# Substitutions in a nanobody directed at an acylphosphatase

The target was an acylphosphatase from a Gemmatimonadota bacterium.

Target sequence: MSQGASAPETRRAFRVVGRVQGVGFRWWAFRHARELGLHGTVRNARDGSVELQVAGPPEAVERFRALMAAGPPGANVRGVEDLGAPDRPLPPTFEIVG

Starting nanobody (both chains numbered sequentially): QVQLVESGGGLVQAGDSLRLSCAASGLVSRIYLSGWFRQAPGREREFVASINSGGSTDYGTDSVKGRFAISRDNAKNTMYLQMNSLKPEDTAVYYCAAYVRTSSGPLPEYWGQGTQVTVSS

Predicted structure:
Amino acid sequence: MSQGASAPETRRAFRVVGRVQGVGFRWWAFRHARELGLHGTVRNARDGSVELQVAGPPEAVERFRALMAAGPPGANVRGVEDLGAPDRPLPPTFEIVG
Amino acid sequence: QVQLVESGGGLVQAGDSLRLSCAASGLVSRIYLSGWFRQAPGREREFVASINSGGSTDYGTDSVKGRFAISRDNAKNTMYLQMNSLKPEDTAVYYCAAYVRTSSGPLPEYWGQGTQVTVSS
Repeated sequence: MSQGASAPETRRAFRVVGRVQGVGFRWWAFRHARELGLHGTVRNARDGSVELQVAGPPEAVERFRALMAAGPPGANVRGVEDLGAPDRPLPPTFEIVG
Repeated sequence: QVQLVESGGGLVQAGDSLRLSCAASGLVSRIYLSGWFRQAPGREREFVASINSGGSTDYGTDSVKGRFAISRDNAKNTMYLQMNSLKPEDTAVYYCAAYVRTSSGPLPEYWGQGTQVTVSS
């Protein structure tokens, strides 16, 4: 039974709102994305939110969303908005882009 | 294997400045993300600052913003934290951490052993 050659990927973009900048959210997201085998991006948006784009196994993406909803110590996450799938290909690694 | 070593800590008075260094040694190919965390007695470790490979910086709470500056010297594989206008509440053990590529495999996270910063009133 082959499992490696065609493993499905789920692609999702999220917007995390709350007191989420200046608390190490991007480092924390970077750590968890790596632990879950996800690739994509994270950035601080000008409106104070943190925006993420991730791709990987569906279960890992679901777990990542749950982690984003909790946030690192010092964060106060008021919500995680699901923005659907990104339009463009994501980097092959997980990157902090801004 | 990579080793991170912090230096530059010490005892200073409120209002003083200190510059912390974090030197990476060993088989370092590339540093992808590096930063500083601190832990005061009886408190949880907290994020202070980070800098990625592209030079983008992030800073912790407003209490450190505007007073601390992170930088790096890629030629020396060394990261710095300039701490100005120090306050007694900045007293903590300061740890550097980094994601460092040593081979084509996974990108491991490394931590230093910490350097004590004590700010007296």

All structures and changes in binding described here were computed, not measured.

## The binding loops and the target's helix

The first design, Leu33→Gln in the binder's CDR1, left the predicted hold on the target far looser than that of the starting nanobody, which served as the reference. Leucine had packed against the target's Trp27, Phe30 and Ile96. Glutamine reached the two aromatic rings but lost Ile96, and its polar amide probably suited this hydrophobic patch poorly.

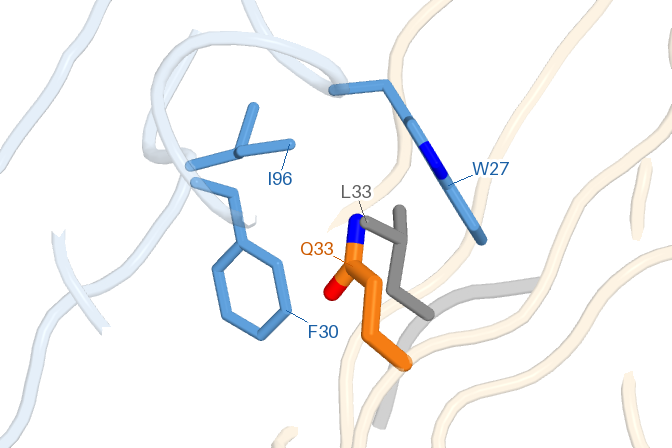
Leu33→Gln beside the target's Trp27, Phe30 and Ile96, with the old side chain gray, the new one orange and target residues blue. Each close-up shows one of several predicted models, with close polar atoms joined by dashes; the text goes by what most predictions agree on, which may be fewer bonds.

The next design combined Asp58→Glu in CDR2 with Tyr99→Leu and Glu109→Leu in CDR3. Of the two, reference and variant, the better predicted binder was the reference. The pose shifted. Glu58 kept the salt bridge to the target's Arg26 and added a hydrogen bond to the backbone of Gly22, while Leu99 exchanged the target's Arg34 for Ile96. Leu109 packed on the target's Trp27 but could not retain the salt bridge to Arg31, a plausible cost.

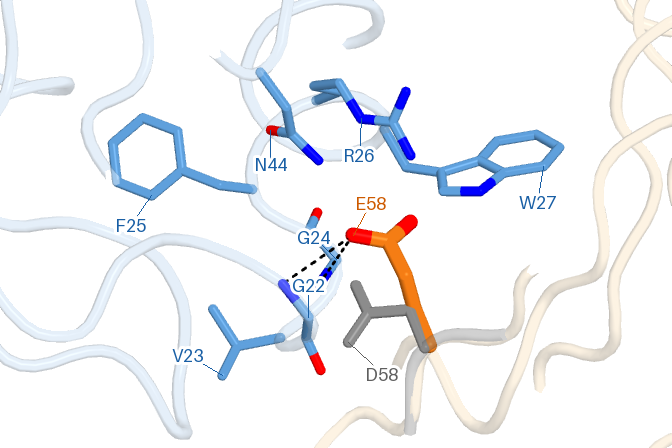
Asp58→Glu near the target's Gly22, Arg26 and Asn44, with the old binder laid onto the new pose.

After Thr57→Gln and Asp58→Gln in CDR2, with Pro106→Val in CDR3, the binder likely bound far more loosely. No reliable pose emerged. In the reference, the backbone of Thr57 and the carboxylate of Asp58 both engaged the target's Arg26, while Pro106 made no steady contact. Removing the charge opposite that arginine may have mattered, although no substitution was isolated.

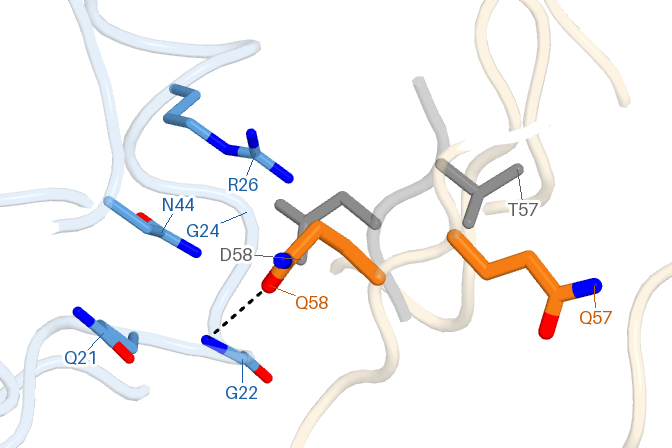
Asp58→Gln and Thr57→Gln near the target's Gly22, Arg26 and Asn44.

Pairing Asp58→Glu with Glu109→Leu greatly weakened predicted binding, and the complex could not be modelled with confidence. An acid remained available for the target's Arg26, so suspicion fell on the loss of the acid facing Arg31. The same pair had fared less badly when accompanied by Tyr99→Leu.

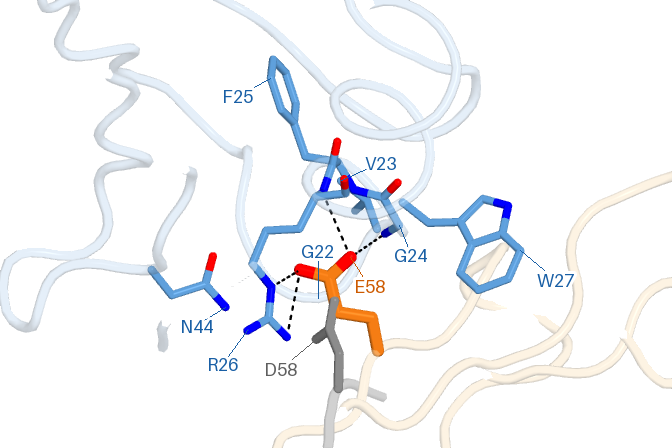
Asp58→Glu near the target's Gly22, Arg26, Trp27 and Asn44.

Three CDR3 substitutions, Tyr99→Lys, Leu107→Ser and Glu109→Trp, left the expected hold much looser than the reference's. The binder's position was uncertain. Tyr99 had lain against the target's Trp27, Phe30 and Arg34, and the backbone of Leu107 had hydrogen-bonded to Arg34. Adding a positive charge while removing an acid presumably made a poor match for this arginine-rich helix.

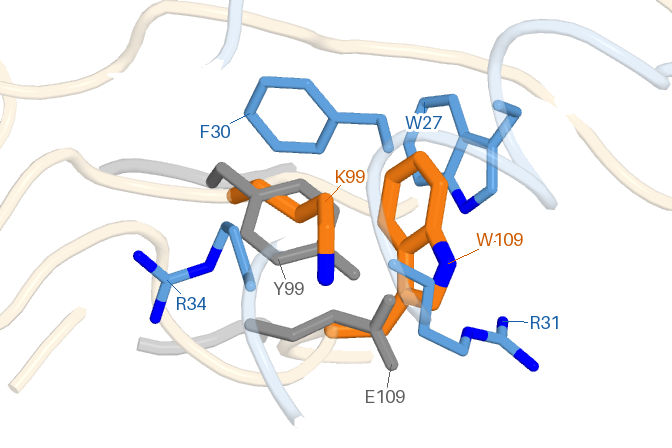
Tyr99→Lys and Glu109→Trp near the target's Trp27, Phe30, Arg31 and Arg34, with the variant laid onto the earlier pose.

## Around the target's Trp27 and Phe30

Between the reference and a design carrying Ser34→Leu in CDR1, the reference was by far the better predicted binder. Both side chains only grazed the target's Trp27, yet the pose moved: the binder's framework residue Phe47 left the target's Val23 and met Trp27. The bulkier residue may have disturbed the nanobody's own packing.

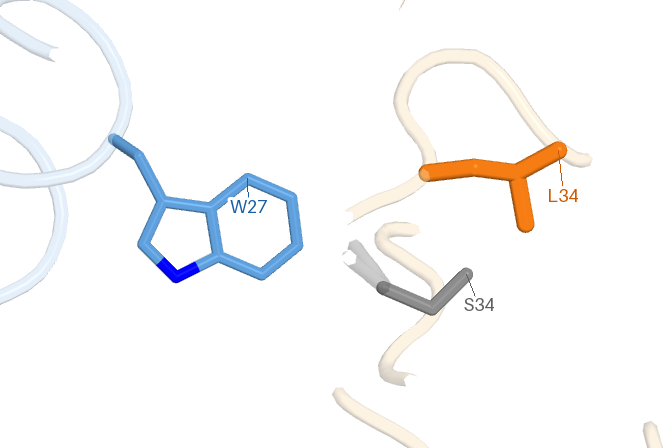
Ser34→Leu beside the target's Trp27.

After Tyr32→Ser in CDR1 and Tyr99→Leu, the binder likely bound much more weakly. Ser32 touched the target's Phe30, where tyrosine had made no steady contact. Leu99 retained the target's Trp27 and Phe30 but lost Arg34. Two hydrogen bonds also disappeared, from the binder's Asn52 to the target's Ile96 backbone and from the binder's Leu107 backbone to Arg34, apparently with too little in return.

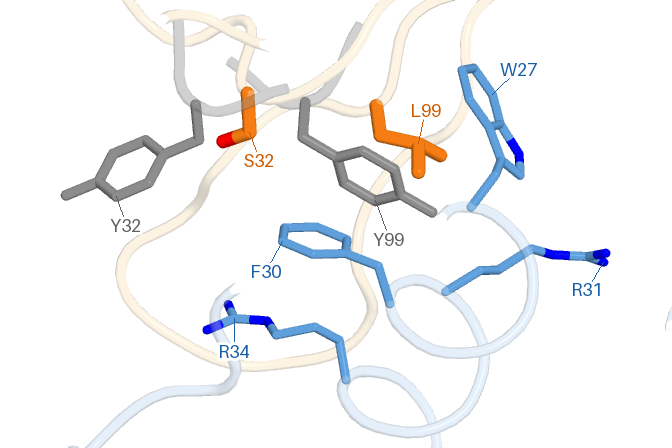
Tyr99→Leu and Tyr32→Ser near the target's Trp27, Phe30, Arg31 and Arg34.

Combining Tyr32→Ser and Asp58→Glu with Pro108→Tyr in CDR3 strengthened predicted binding, and this design became the reference. Glutamate, one methylene longer than aspartate, kept the salt bridge to the target's Arg26 and also hydrogen-bonded to Asn44 and the Gly22 backbone. Ser32 only brushed the target's Phe30, and Tyr108 gave up proline's marginal contact with Arg34. The Glu58 network offered the clearest explanation, but the gain belonged to the three substitutions together.

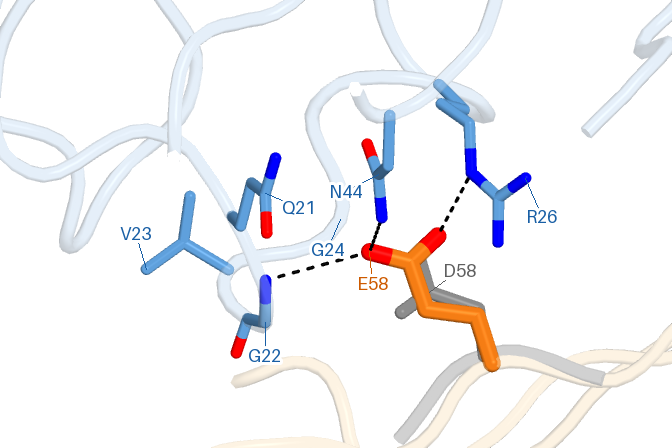
Asp58→Glu among the target's Gly22, Arg26 and Asn44.

Ala98→Ile and Leu107→Asp, both in CDR3, left the modelled hold far looser than that of the new reference. Position 98 remained in only glancing contact with the target's Trp27. Asp107 formed a salt bridge with the target's Arg34, but the backbone hydrogen bond there vanished and the binder's Arg101 approached the same positive charge. Glu58 also lost its bond to the target's Asn44. A new ion pair evidently did not guarantee a better interface.

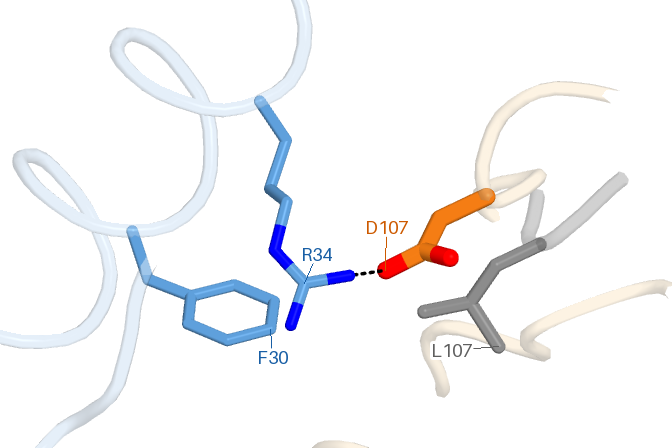
Leu107→Asp beside the target's Phe30 and Arg34.

Of the reference and a Ser34→Phe variant, the predictions strongly preferred the reference. The ring made no more than serine's slight contact with the target's Trp27, while the binder's Leu33, Ser50 and Tyr99 lost packing on the target's Phe30, Trp27 and Arg31, respectively. As with leucine, bulk at this position seemed to unsettle neighbouring contacts.

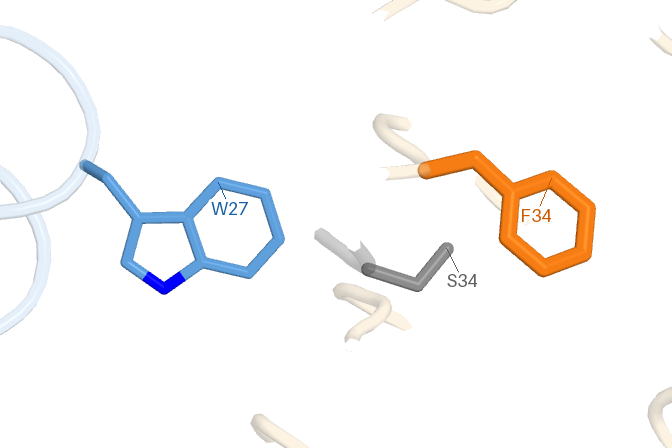
Ser34→Phe beside the target's Trp27.

## Opposite the target's arginines

After Glu58→Ser and Glu109→Gln, the binder likely held the target far more loosely. No dependable pose was found. These substitutions removed the acids paired with the target's Arg26 and Arg31. Serine was probably too short to sustain the Glu58 network, and glutamine preserved glutamate's shape without its charge.

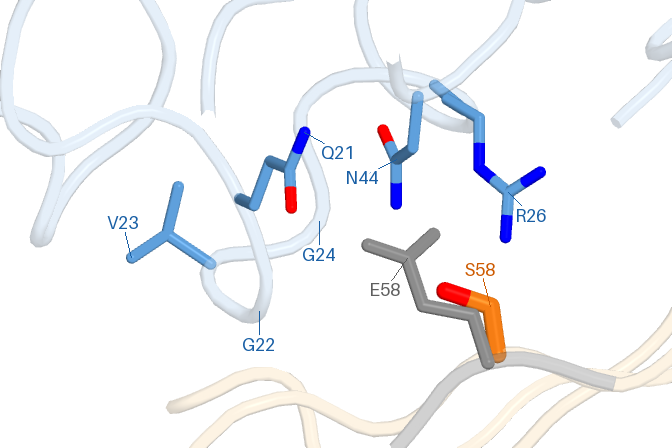
Glu58→Ser near the target's Gly22, Arg26 and Asn44, with the variant laid onto the earlier pose.

Ser50→Arg and Asn52→Asp in CDR2, together with Glu109→Arg, sharply weakened computed binding and left the pose unresolved. Ser50 had packed on the target's Trp27, and Asn52 had hydrogen-bonded to its Ile96 backbone. Arginine at position 50 may have crowded the interface, while at 109 it would have replaced attraction to the target's Arg31 with repulsion.

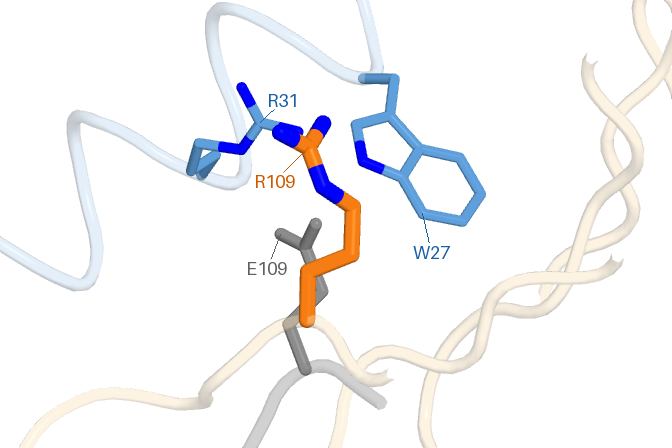
Glu109→Arg near the target's Trp27 and Arg31, with the variant laid onto the earlier pose.

## The hydrophobic patch and its surroundings

Ser32→Tyr, a reversion, and Tyr99→Asn left the predicted hold much looser than the reference's. No convincing complex resulted. Ser32 had scarcely touched the target's Phe30, whereas Tyr99 had covered its Trp27, Phe30, Arg31 and Arg34. A short, polar asparagine probably could not fill that space, though the reversion may have contributed.

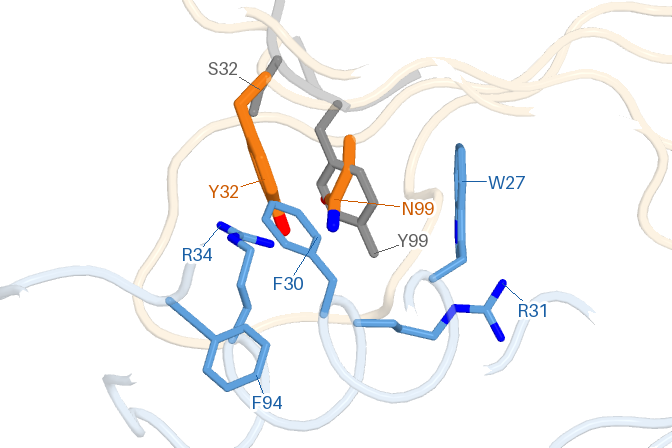
Tyr99→Asn and Ser32→Tyr near the target's Trp27, Phe30, Arg31 and Arg34, with the variant laid onto the earlier pose.

Between the reference and a design with Tyr99→Leu alone, the better predicted binder was the variant, which became the reference. Leucine gave up the target's Arg31 and Arg34 but reached Ile96 alongside Trp27 and Phe30, an entirely hydrophobic set of partners. The binder's Leu33 and Ser50 gained contacts with the target's Arg26, while losing Phe30 and Trp27, respectively, and Asn52 lost its bond to the target's Ile96. Leu99 had appeared in two poorer designs, so its value seemed to depend on the accompanying residues, here including Glu58, Tyr108 and an intact Glu109.

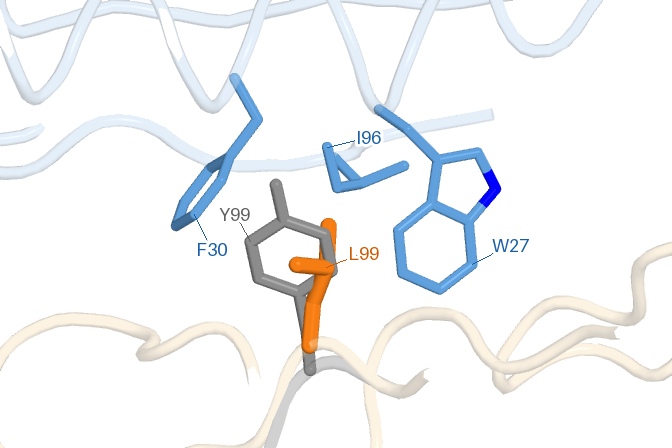
Tyr99→Leu against the target's Trp27, Phe30 and Ile96, with the old binder laid onto the new pose.

After Ser32→Asp, Ser50→Arg and Leu107→Phe, the binder likely bound far less tightly, and it could not be placed reliably. Ser32 had lain at the edge of the target's Ile96, Ser50 had hydrogen-bonded to Arg26, and Leu107 had packed on Phe30. Arg50 may again have been too large, or repelled by the target's Arg26, but the three effects could not be separated.

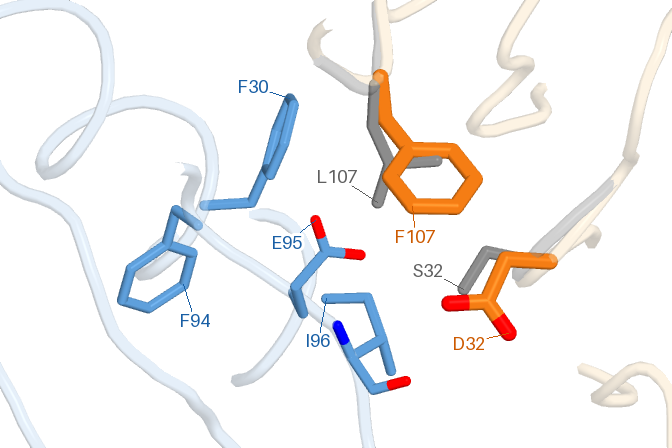
Leu107→Phe and Ser32→Asp near the target's Phe30, Glu95 and Ile96, with the variant laid onto the earlier pose.

On its own, Leu107→Ser weakened predicted binding. Serine still touched the target's Phe30 and gained a hydrogen bond to the Phe94 backbone, but the backbone bond to Arg34 was lost. So were the salt bridge from the binder's Arg101 to the target's Glu95 and the packing of its Pro106 on the target's Thr93. Leucine may have helped position the whole loop.

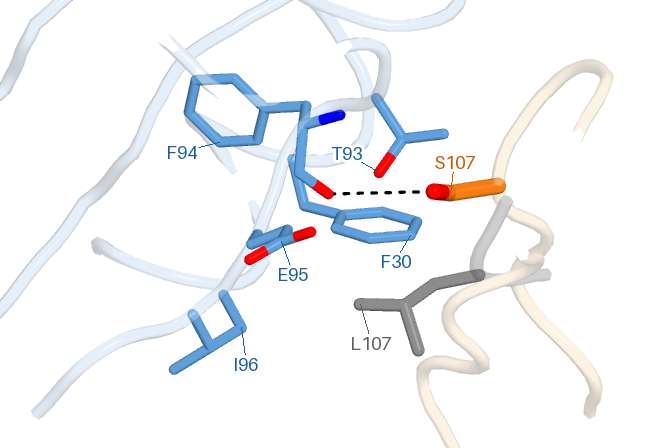
Leu107→Ser near the target's Phe30, Thr93, Phe94 and Glu95.

Val28→Phe in CDR1 and Gly54→Asp in CDR2 left the predicted hold tighter than the reference's, and both were kept. Neither position contacted the target steadily, before or after. A hydrogen bond to the target's Arg26 passed from the binder's Ser50 to its Asn52, but the contacts did not explain the gain.

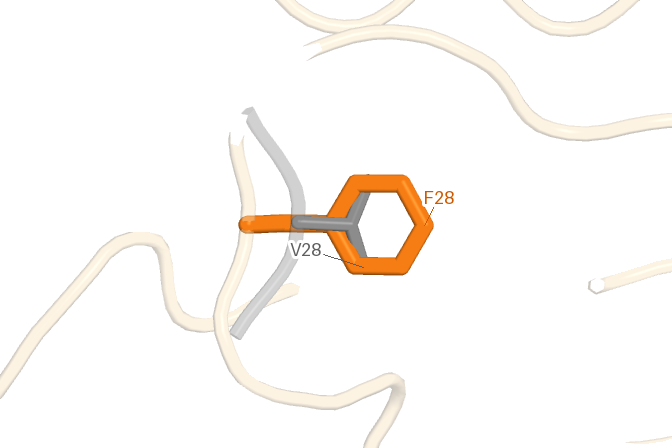
Val28→Phe, with no target residue close enough to be drawn.

## The resulting nanobody

The best design carried Val28→Phe, Tyr32→Ser, Gly54→Asp, Asp58→Glu, Tyr99→Leu and Pro108→Tyr. It was predicted to bind far better than the starting nanobody, through a confidently modelled interface.

Final sequence: QVQLVESGGGLVQAGDSLRLSCAASGLFSRISLSGWFRQAPGREREFVASINSDGSTEYGTDSVKGRFAISRDNAKNTMYLQMNSLKPEDTAVYYCAALVRTSSGPLYEYWGQGTQVTVSS

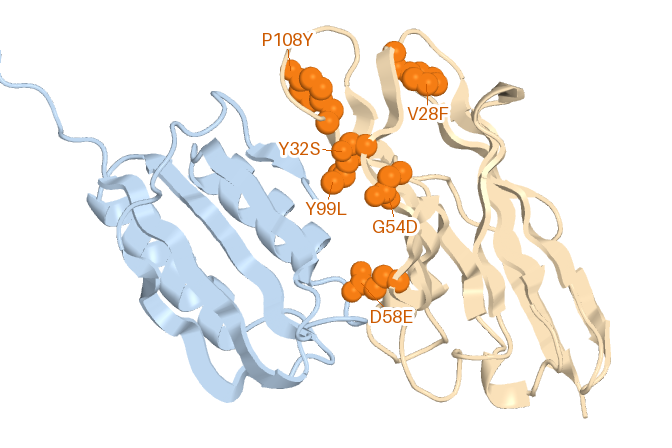
The whole final complex, with the target pale blue, the binder pale orange and side chains that differ from the start as orange spheres.

## What the target asks of a binder

The predictions favored hydrophobic side chains over the target's Trp27, Phe30 and Ile96, supplied by leucines at binder positions 33, 99 and 107. The binder's Phe37 and Ala97 added packing on Trp27, and its Phe47 covered the target's loop from Gly22 to Gly24.

Around this core, they favored acids facing the target's arginines: the binder's Glu58 against Arg26, with reach to Gly22 and Asn44, and its Glu109 against Arg31. Every design that removed either acid fared worse, although always alongside other substitutions. The target's Arg34 was met by the Leu107 backbone, and its Glu95 by the binder's Arg101.

The predictions disfavored polar replacements for the three leucine positions, bulk at binder position 34, and designs that placed new positive charges at 50, 99 or 109. They also showed that a new salt bridge or hydrogen bond had to be weighed against the contacts lost around it.